# Swapping residues in a nanobody against a bacterial prolyl isomerase

The target is a bacterial peptidyl-prolyl cis-trans isomerase, an enzyme that interconverts the two forms of the peptide bond preceding proline.

Target sequence: MEIGPNTIVTMDYTLRLDSGEVVDSSDGNDPLVFQFGQGQIIPGLERELTGLKVGDQKEVRVAPDEAYGSREPRAVHQIPLDRFPEDITPAVGLRLTVQGPQGEEVPFTIAGISDGRATLDFNHPLAGENLTFSVTVQDVRPALGGRIILPGEE

Starting nanobody: QVQLQESGGGLVQAGGSLRLSCAASGSTLLINGMGWYRQAPGKEREFVAGILRDGSTAYADSVKGRFTISRDNAKNTVYLQMNSLKPEDTAVYYCAVVRLDRRLVTKEPIEATIYWGQGTQVTVSS

Predicted complex (target, then binder):
């Protein structure tokens, strides 16, 4: 069975940046399981998986436009530290969410802390990066009526 | 799980220098940021310097121009070079590392966990 519409894909992967740094991997964890065509993974990767079968291996390069987008400098803001709940200790690299103007949850990274203020970066941590995936397809199964059929389910 | 090993603290005279190191081990793949914080007696813990995965740095105003943060990507180690030390820099210095709790390949919301070191004493005498 080939990867495509109405399939559930199980795969191993390693994600590298142009620097050579590995920033995400299934190594030491369970393989990734997702339903094709549901927006569960980045579009540039999903497109390149089409037609692959169990046992296939592929290196996939994804530009920012088809991954996490270009970095937006205007998506960086500062707020007073006393705006954080008392049970949260602000730290560089911490990711939290804030409610946007329309009630949506908007994630951000704390990029800096100075003079009683935190710098919030609303870009994705990998915005602006070219991504290189090394993929091994472990399983491909039919999806029925939008229901995921997991291993061991009948 | 991330374990942190701090080193480099000690006693130094005003105007002197020290270099702190913090090595992260264990589940280090998804580290989003590393940094240094300090706590003087009777005071709250405060941010000193931080570095993100992309190499961007941030400094507290009280240390800008005197302290330099850097990281060794291959060793998951962060360094704090402290020059022109003042008695007011006397504190316990804590390394902190922030690890993301979700895979980056998915489009799900990402949360994070902070890991703290045990602290290393820096004492600057006048």
């Amino acid at each position: 069975m080939e990867i495509g519409p109405n399939t559930i894909v199980t795969m191993d992967y390693t994600l590298r940046l142009d620097s050579g740094e590995v920033v995400d991997s299934s190594d030491g964890n369970d393989p990734l399981v997702f339903q094709f065509g549901q927006g569960q993974i980045i579009p540039g990767l999903e497109r390149e998986l089409t037609g692959l079968k169990v046992g296939d291996q592929k290196e996939v390069r994804v530009a920012p436009d088809e991954a996490y987008g270009s970095r937006e400098p205007r998506a960086v803001h500062q707020i007073p530290l006393d705006r954080f709940p008392e049970d949260i200790t602000p730290a560089v690299g911490l990711r939290l969410t804030v409610q946007g103007p329309q009630g949506e949850e908007v994630p951000f990274t704390i990029a800096g802390i100075s003079d009683g203020r935190a710098t919030l970066d609303f870009n994705h941590p990998l915005a602006g990066e070219n991504l290189t995936f090394s993929v091994t397809v472990q399983d491909v199964r039919p999806a029925l009526g939008g229901r995921i059929i997991l291993p061991g389910e009948e | 799980q991330v374990q942190l090993q701090e080193s480099g603290g000690g006693l130094v005279q005003a105007g002197g220098s020290l270099r702190l190191s913090c090595a992260a081990s264990g589940s280090t793949l998804l580290i989003n940021g590393m940094g240094w914080y300090r706590q003087a007696p009777g005071k709250e813990r405060e941010f000193v310097a931080g570095i993100l995965r992309d190499g961007s740095t941030a400094y507290a105003d009280s240390v800008k121009g005197r302290f330099t943060i850097s990281r060794d990507n291959a060793k998951n180690t962060v360094y704090l070079q402290m020059n022109s030390l003042k008695p007011e820099d006397t504190a316990v210095y804590y390394c902190a590392v922030v690890r993301l709790d979700r895979r980056l390949v998915t489009k799900e919301p990402i949360e994070a966990t902070i890991y703290w070191g045990q602290g290393t004493q820096v004492t600057v005498s006048s």

The site spans strands and loops, including the target's Glu21–Ser25, Thr89–Thr97, Thr109–Asp115 and His124–Leu126. Numbering is sequential along each chain, and residues belong to the nanobody unless assigned to the target. All structures and outcomes here are computed, with nothing measured in a laboratory. Each variant is compared with the working design, the best so far.

## Leu100→Lys + Lys107→Arg

In CDR3, Leu100 rests against target Arg95, while Lys107 touches target Ile41 and Ile42 and shares a backbone hydrogen bond with target Gln40. How does this variant's affinity compare with the starting design's?

Prediction: It falls far short, and the starting design stays. No reliable bound structure emerges. Lysine beside target Arg95 might be repelled, but the two swaps cannot be separated here.

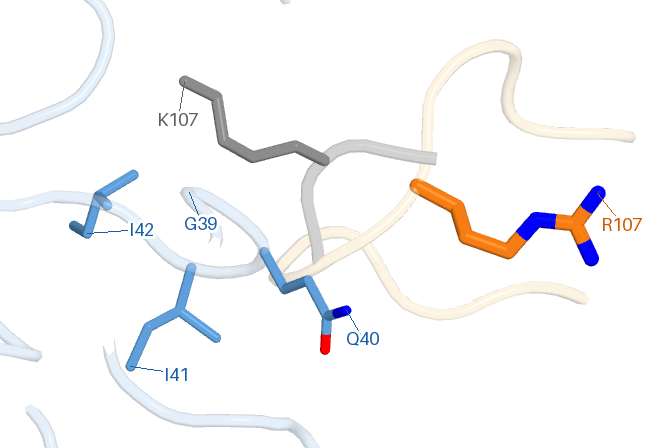
Lys107→Arg beside target Gln40, Ile41 and Ile42, with the old side chain gray, the new one orange and target residues blue. Dashes in these pictures mark polar contacts in a single prediction; the text follows the consensus of the predictions, so the two can differ.

## Ala112→Ser

Ala112 in CDR3 only grazes target Leu94 and Arg95. Which direction does binding move with serine?

Prediction: Upward, and Ser112 joins the working design. It hydrogen-bonds to the backbone of target Arg95, although Leu29 loses contact with target Val23. Serine probably helps by satisfying a backbone polar group while adding little bulk.

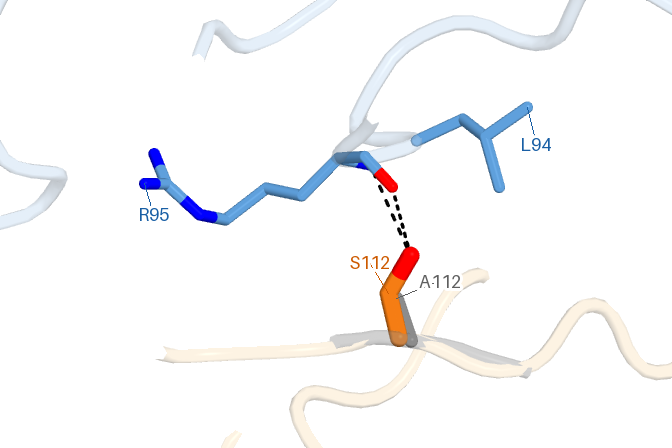
Ala112→Ser beside target Leu94 and Arg95.

## Leu52→Gln + Ser112→Tyr

Leu52 in CDR2 lies against target Val92 and Ala111, and Ser112 bonds to the backbone of target Arg95. Is binding increased, decreased or unchanged?

Prediction: Greatly decreased, so both swaps are dropped. Gln52 trades target Val92 for a hydrogen bond to target Asp121. Tyr112 touches target Leu94 and Leu96, but positions 112 and 110 both lose their hydrogen bonds to target Arg95. The ring may pry CDR3 off that strand, though glutamine could also contribute.

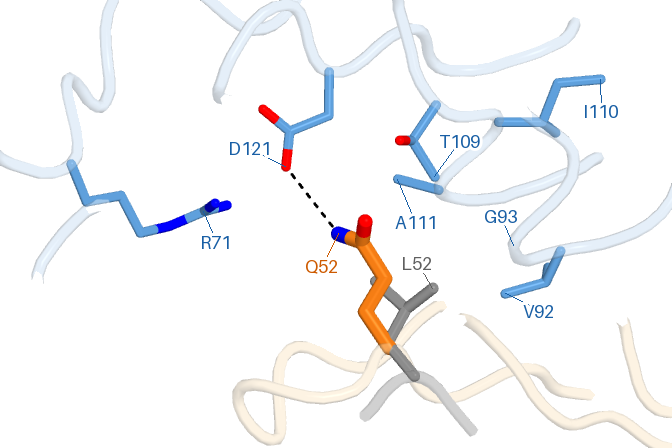
Leu52→Gln near target Val92, Ala111 and Asp121.

## Leu29→Tyr

Leu29 in CDR1 contacts target Val22 and Ser25. Does tyrosine reduce affinity?

Prediction: Yes, it reduces it, and leucine stays. Tyr29 touches target Asp24 in place of both earlier partners. The long, flat ring probably fits this surface less well than a branched aliphatic chain.

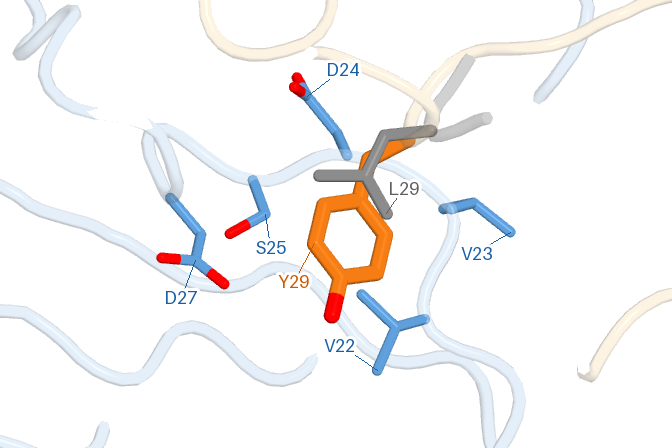
Leu29→Tyr near target Val22, Asp24 and Ser25.

## Met34→Thr + Ile114→Arg

Met34 in CDR1 scarcely reaches target Val92, while Ile114 in CDR3 sits against target Ala91 and Leu94. Would these swaps count as affinity-maturing?

Prediction: No, affinity stays about flat, and neither is kept. Thr34 remains peripheral. Arg114 retains target Ala91, loses target Leu94 and hydrogen-bonds to the backbone of target Thr89, which Trp116 stops touching. The polar gain may offset lost packing.

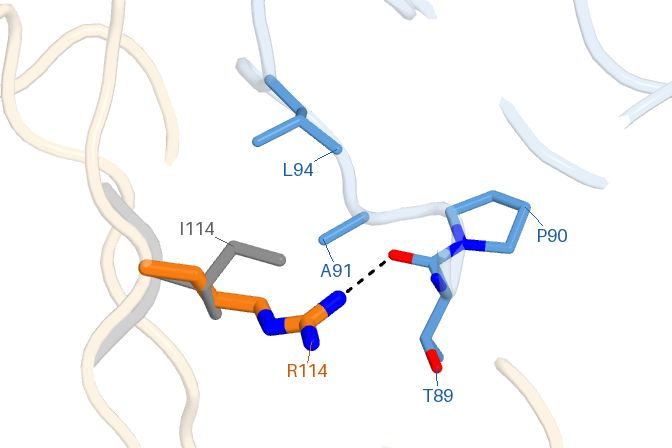
Ile114→Arg near target Thr89, Ala91 and Leu94.

## Gly33→Ser + Ala58→Tyr

Gly33 in CDR1 brushes target Val92 and Gly93, and Ala58 in CDR2 meets target Gly112. Is binding impaired by these swaps?

Prediction: Yes, impaired, so the working design stands. Ser33 hydrogen-bonds to the backbone of target Val92, while framework Tyr37 loses its own bond there. Tyr58 spreads over target Val92, Ala111 and Gly112 and bonds to the target backbone at Ala111. Despite the added contacts, bulk at either position may disturb the fit.

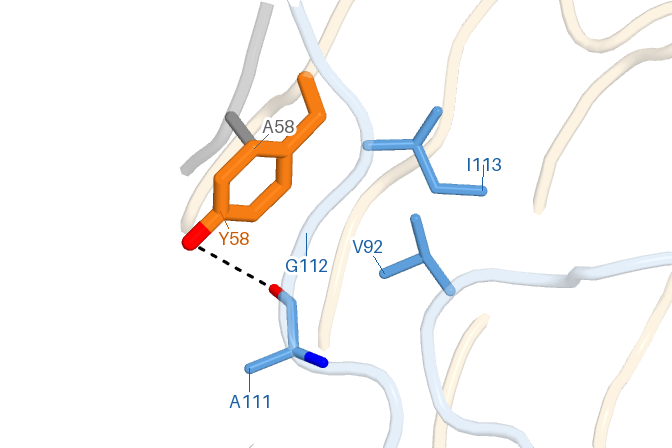
Ala58→Tyr near target Val92, Ala111 and Gly112.

## Leu30→Lys + Ile110→Val

Leu30 in CDR1 touches target Asp24. Ile110 in CDR3 contacts target Arg95, His124 and Pro125, and its backbone bonds to that arginine. How does this variant compare with the working design in affinity?

Prediction: It outperforms it, and both swaps are carried forward. Lys30 stays against target Asp24 and adds a backbone-to-backbone bond with target Val23. Val110 retains only target Arg95. Elsewhere, Arg53 gains a salt bridge to target Glu129, while Val105 loses its bond to target Asp24. Lysine plausibly suits the acidic neighborhood, but neither swap can be credited alone.

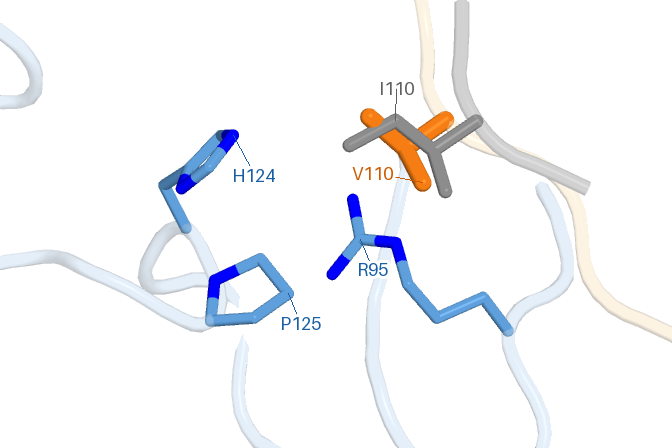
Ile110→Val near target Arg95, His124 and Pro125.

## Leu52→Arg

Leu52 still rests on target Val92 and Ala111. Which way does binding move with arginine?

Prediction: Essentially nowhere, so leucine stays. Arg52 preserves both contacts and forms a salt bridge with target Asp121, but also approaches target Arg71. Attraction and repulsion may roughly cancel.

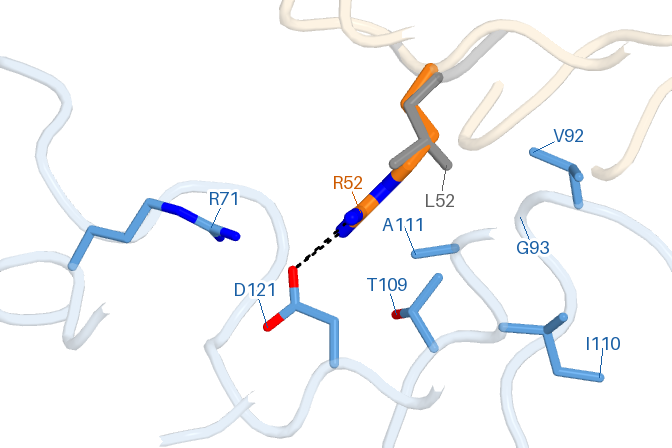
Leu52→Arg near target Arg71, Val92, Ala111 and Asp121.

## Gly33→His + Arg53→Ser

Gly33 lightly touches target Val92 and Gly93. Arg53 in CDR2 bonds to the backbone of target Pro125, leans on target Leu126 and pairs with target Glu129. Is binding increased, decreased or unchanged?

Prediction: Sharply decreased, and the variant is set aside. His33 contacts target Val92 and Gly93, bonding to the valine's backbone, but Ser53 finds no stable partner. Lys30 also loses its backbone bond, and Leu52 leaves target Val92. Losing arginine's reach and charge, crowding at position 33, or both could be responsible.

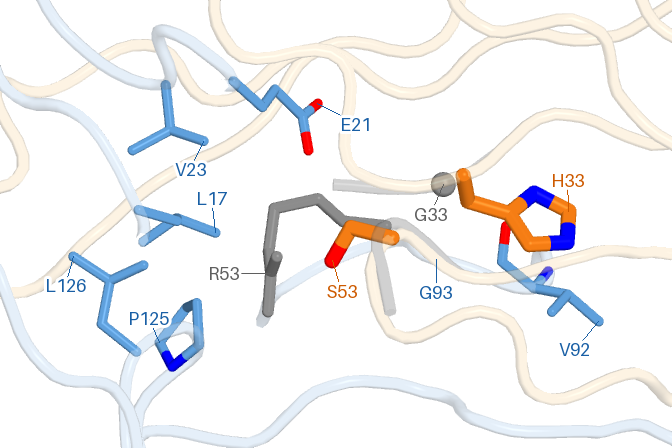
Gly33→His + Arg53→Ser near target Glu21, Val92, Gly93, Pro125 and Leu126.

## Gly33→Leu + Ile51→Phe

Gly33 skims target Val92 and Gly93, and Ile51 in CDR2 just reaches the same valine. Do these larger hydrophobic residues reduce affinity?

Prediction: Yes, severely, and neither is kept. The complex is too uncertain for contacts to explain why. Every variant so far that replaces Gly33 fares worse, suggesting limited room, though each carries a second swap.

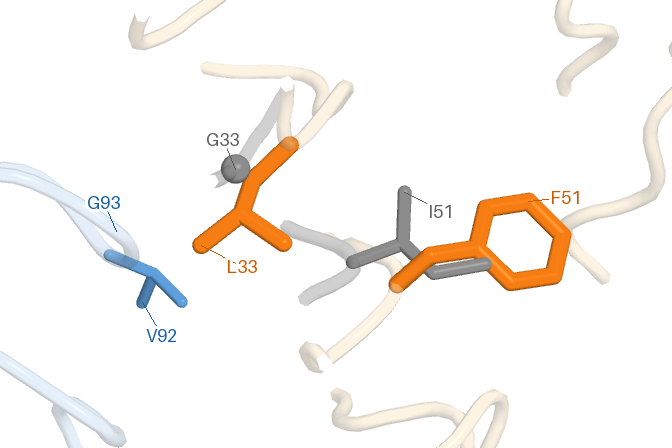
Gly33→Leu + Ile51→Phe beside target Val92 and Gly93.

## Val98→Ala + Leu104→Ser

In CDR3, Val98 meets target Gly93 and Leu94. Leu104 nestles against target Val23, Asp24 and Leu126, while its backbone bonds to target Asp24 and Tyr68. Would shrinking both mature affinity?

Prediction: No, it stays roughly level, and the working design is retained. Contacts with target Leu94, Val23 and Leu126 disappear at these positions, but Ser104 keeps the backbone bonds. Those bonds, with gains elsewhere such as a hydrogen bond from Asn32 to target Thr109, may cushion the loss.

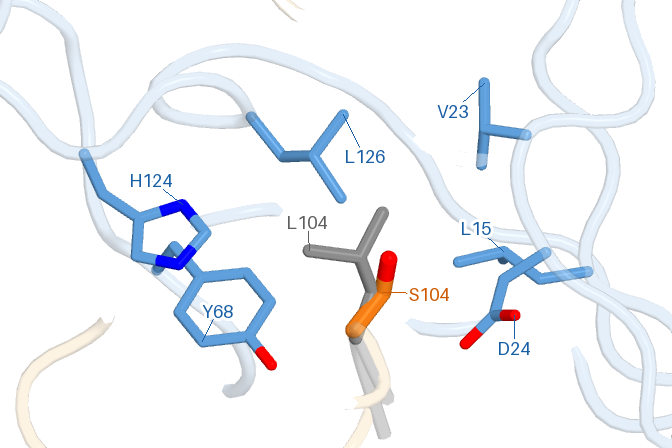
Leu104→Ser near target Val23, Asp24, Tyr68 and Leu126.

## Ile51→Val

Ile51 makes only glancing contact with target Val92. Is binding impaired by shortening it?

Prediction: No, it is preserved, though without a clear gain isoleucine stays. Val51 is similarly marginal, and Asn32 loses contact with target Pro125. The removed carbon probably contributes little to the interface.

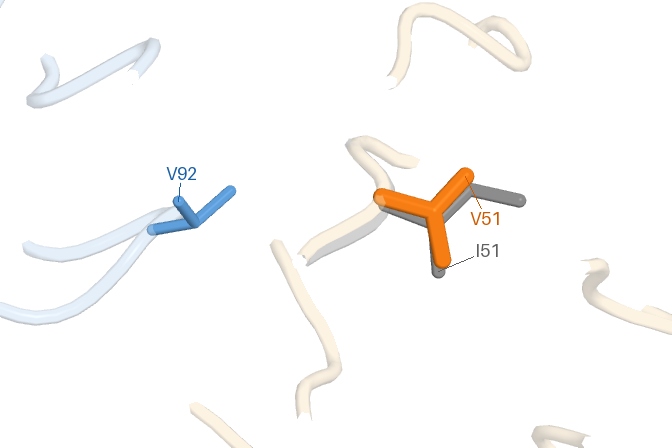
Ile51→Val beside target Val92.

## Leu100→Pro

Leu100 now lies against target Arg95 and Pro125. How does the proline variant's affinity compare with the working design's?

Prediction: It falls far short, so leucine remains. Pro100 has no lasting target contact, Lys30 loses its backbone bond, and Asn32 loses packing against target Gly93 and Pro125. A new salt bridge from Arg103 to target Asp30 does not compensate. Proline removes leucine's reach and restricts the backbone, which may reshape CDR3.

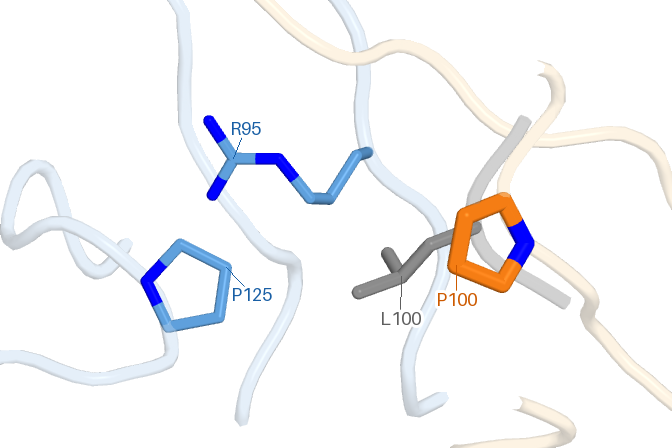
Leu100→Pro near target Arg95 and Pro125.

## Gly50→Lys

Gly50 in CDR2 has faint contact with target Val92. Which direction does binding move with lysine?

Prediction: Steeply downward, and glycine stays. The variant has no dependable placement on the target. One possibility is that a long, charged side chain cannot fit beside the nonpolar target Val92.

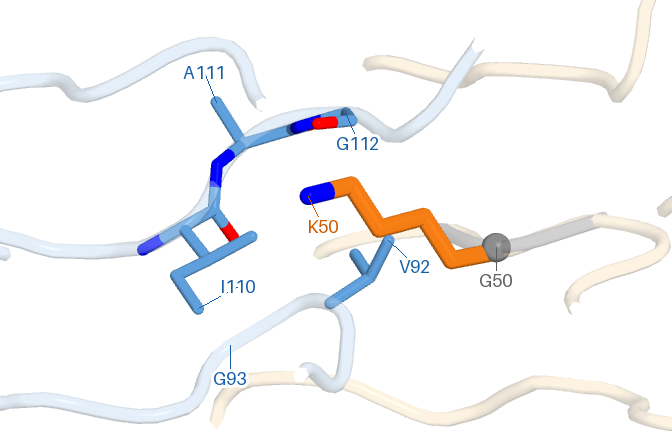
Gly50→Lys, laid onto the earlier design's pose, near target Val92, Ile110 and Ala111.

## Leu104→Tyr + Lys107→Arg

Leu104 contacts target Val23, Asp24 and Leu126, and Lys107 lies along target Ile41 and Ile42. Both also make backbone hydrogen bonds. Is binding increased, decreased or unchanged?

Prediction: About unchanged, and neither swap is adopted. Both positions keep their backbone bonds. Tyr104 additionally reaches target Leu15 and His124, and Arg107 reaches target Pro43, while Thr106 loses its bond to target Tyr68. The backbone may matter more here than side-chain size. Tolerance of Arg107 also suggests that Lys100 caused the first variant's drop, although the backgrounds differ.

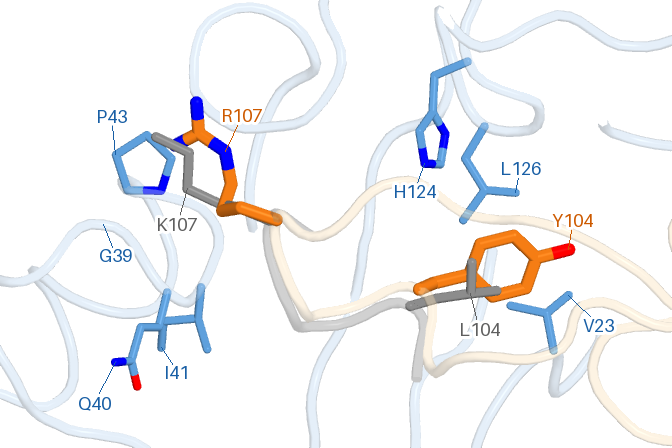
Leu104→Tyr + Lys107→Arg near target Val23, Gln40, Pro43 and His124.

## Thr106→Gly + Val110→Asp

In CDR3, the backbone of Thr106 bonds to target Tyr68. Val110 touches target Arg95 and bonds to it through its own backbone. Do these swaps reduce affinity?

Prediction: No, they raise it, and both enter the working design. Gly106 only grazes target Gln40 and Tyr68, while Asp110 moves against target Pro107. The gains appear elsewhere: Glu108 forms a salt bridge with target Arg95, Asn32 bonds to target Thr109, and Leu104 reaches target Pro125. The loop probably settles differently, perhaps helped by glycine's flexibility, but neither swap is tested alone.

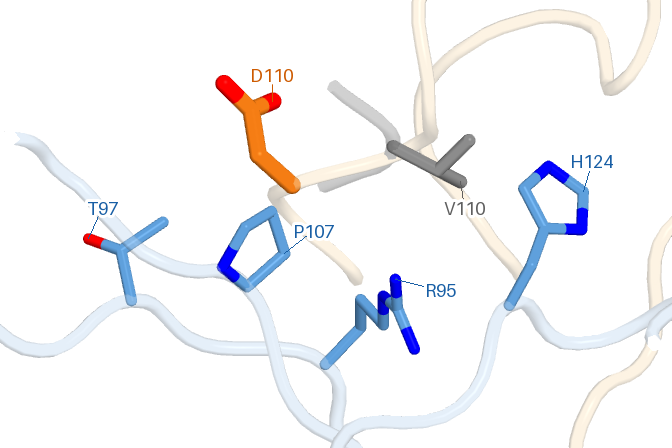
Val110→Asp near target Arg95, Thr97, Pro107 and His124.

## Leu30→Lys + Thr106→Gly + Ile110→Asp + Ala112→Ser

These accumulated swaps give the best design overall, predicted to bind far better than the start, with a confidently modelled interface.

Final sequence: QVQLQESGGGLVQAGGSLRLSCAASGSTLKINGMGWYRQAPGKEREFVAGILRDGSTAYADSVKGRFTISRDNAKNTVYLQMNSLKPEDTAVYYCAVVRLDRRLVGKEPDESTIYWGQGTQVTVSS

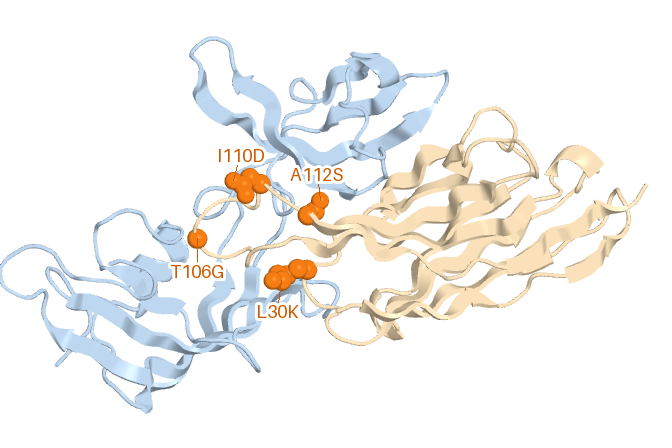
The whole final complex, with the target pale blue, the nanobody pale orange and side chains that differ from the start as orange spheres.

## What this target wants from a binder

The predictions favor a close fit along target Ala91–Arg95. Tyr37, Phe47, Leu52 and Leu100 supply aromatic and aliphatic surface, Asn32 and a small, polar Ser112 bond to the target backbone, and acidic Glu108 pairs with target Arg95. Ser112 is the only gain shown by a lone swap. Gly106 and Asp110 are favored as a pair.

Along target Glu21–Ser25, the favored design places aliphatic Leu29, basic Lys30 and Arg53, which ends up paired with target Glu21. Position 104 bonds through its backbone and accepts small or large side chains in paired swaps, while hydrophobic Val105 meets target Tyr13 and Phe133.

The predictions argue against tyrosine at 29, lysine at 50 and proline at 100. Less directly, paired swaps caution against replacing Gly33, shortening Arg53, or putting lysine at 100 or tyrosine at 112. Extra contacts alone do not ensure better predicted binding, and bulk is especially risky where small residues face the target's Val92–Arg95 stretch.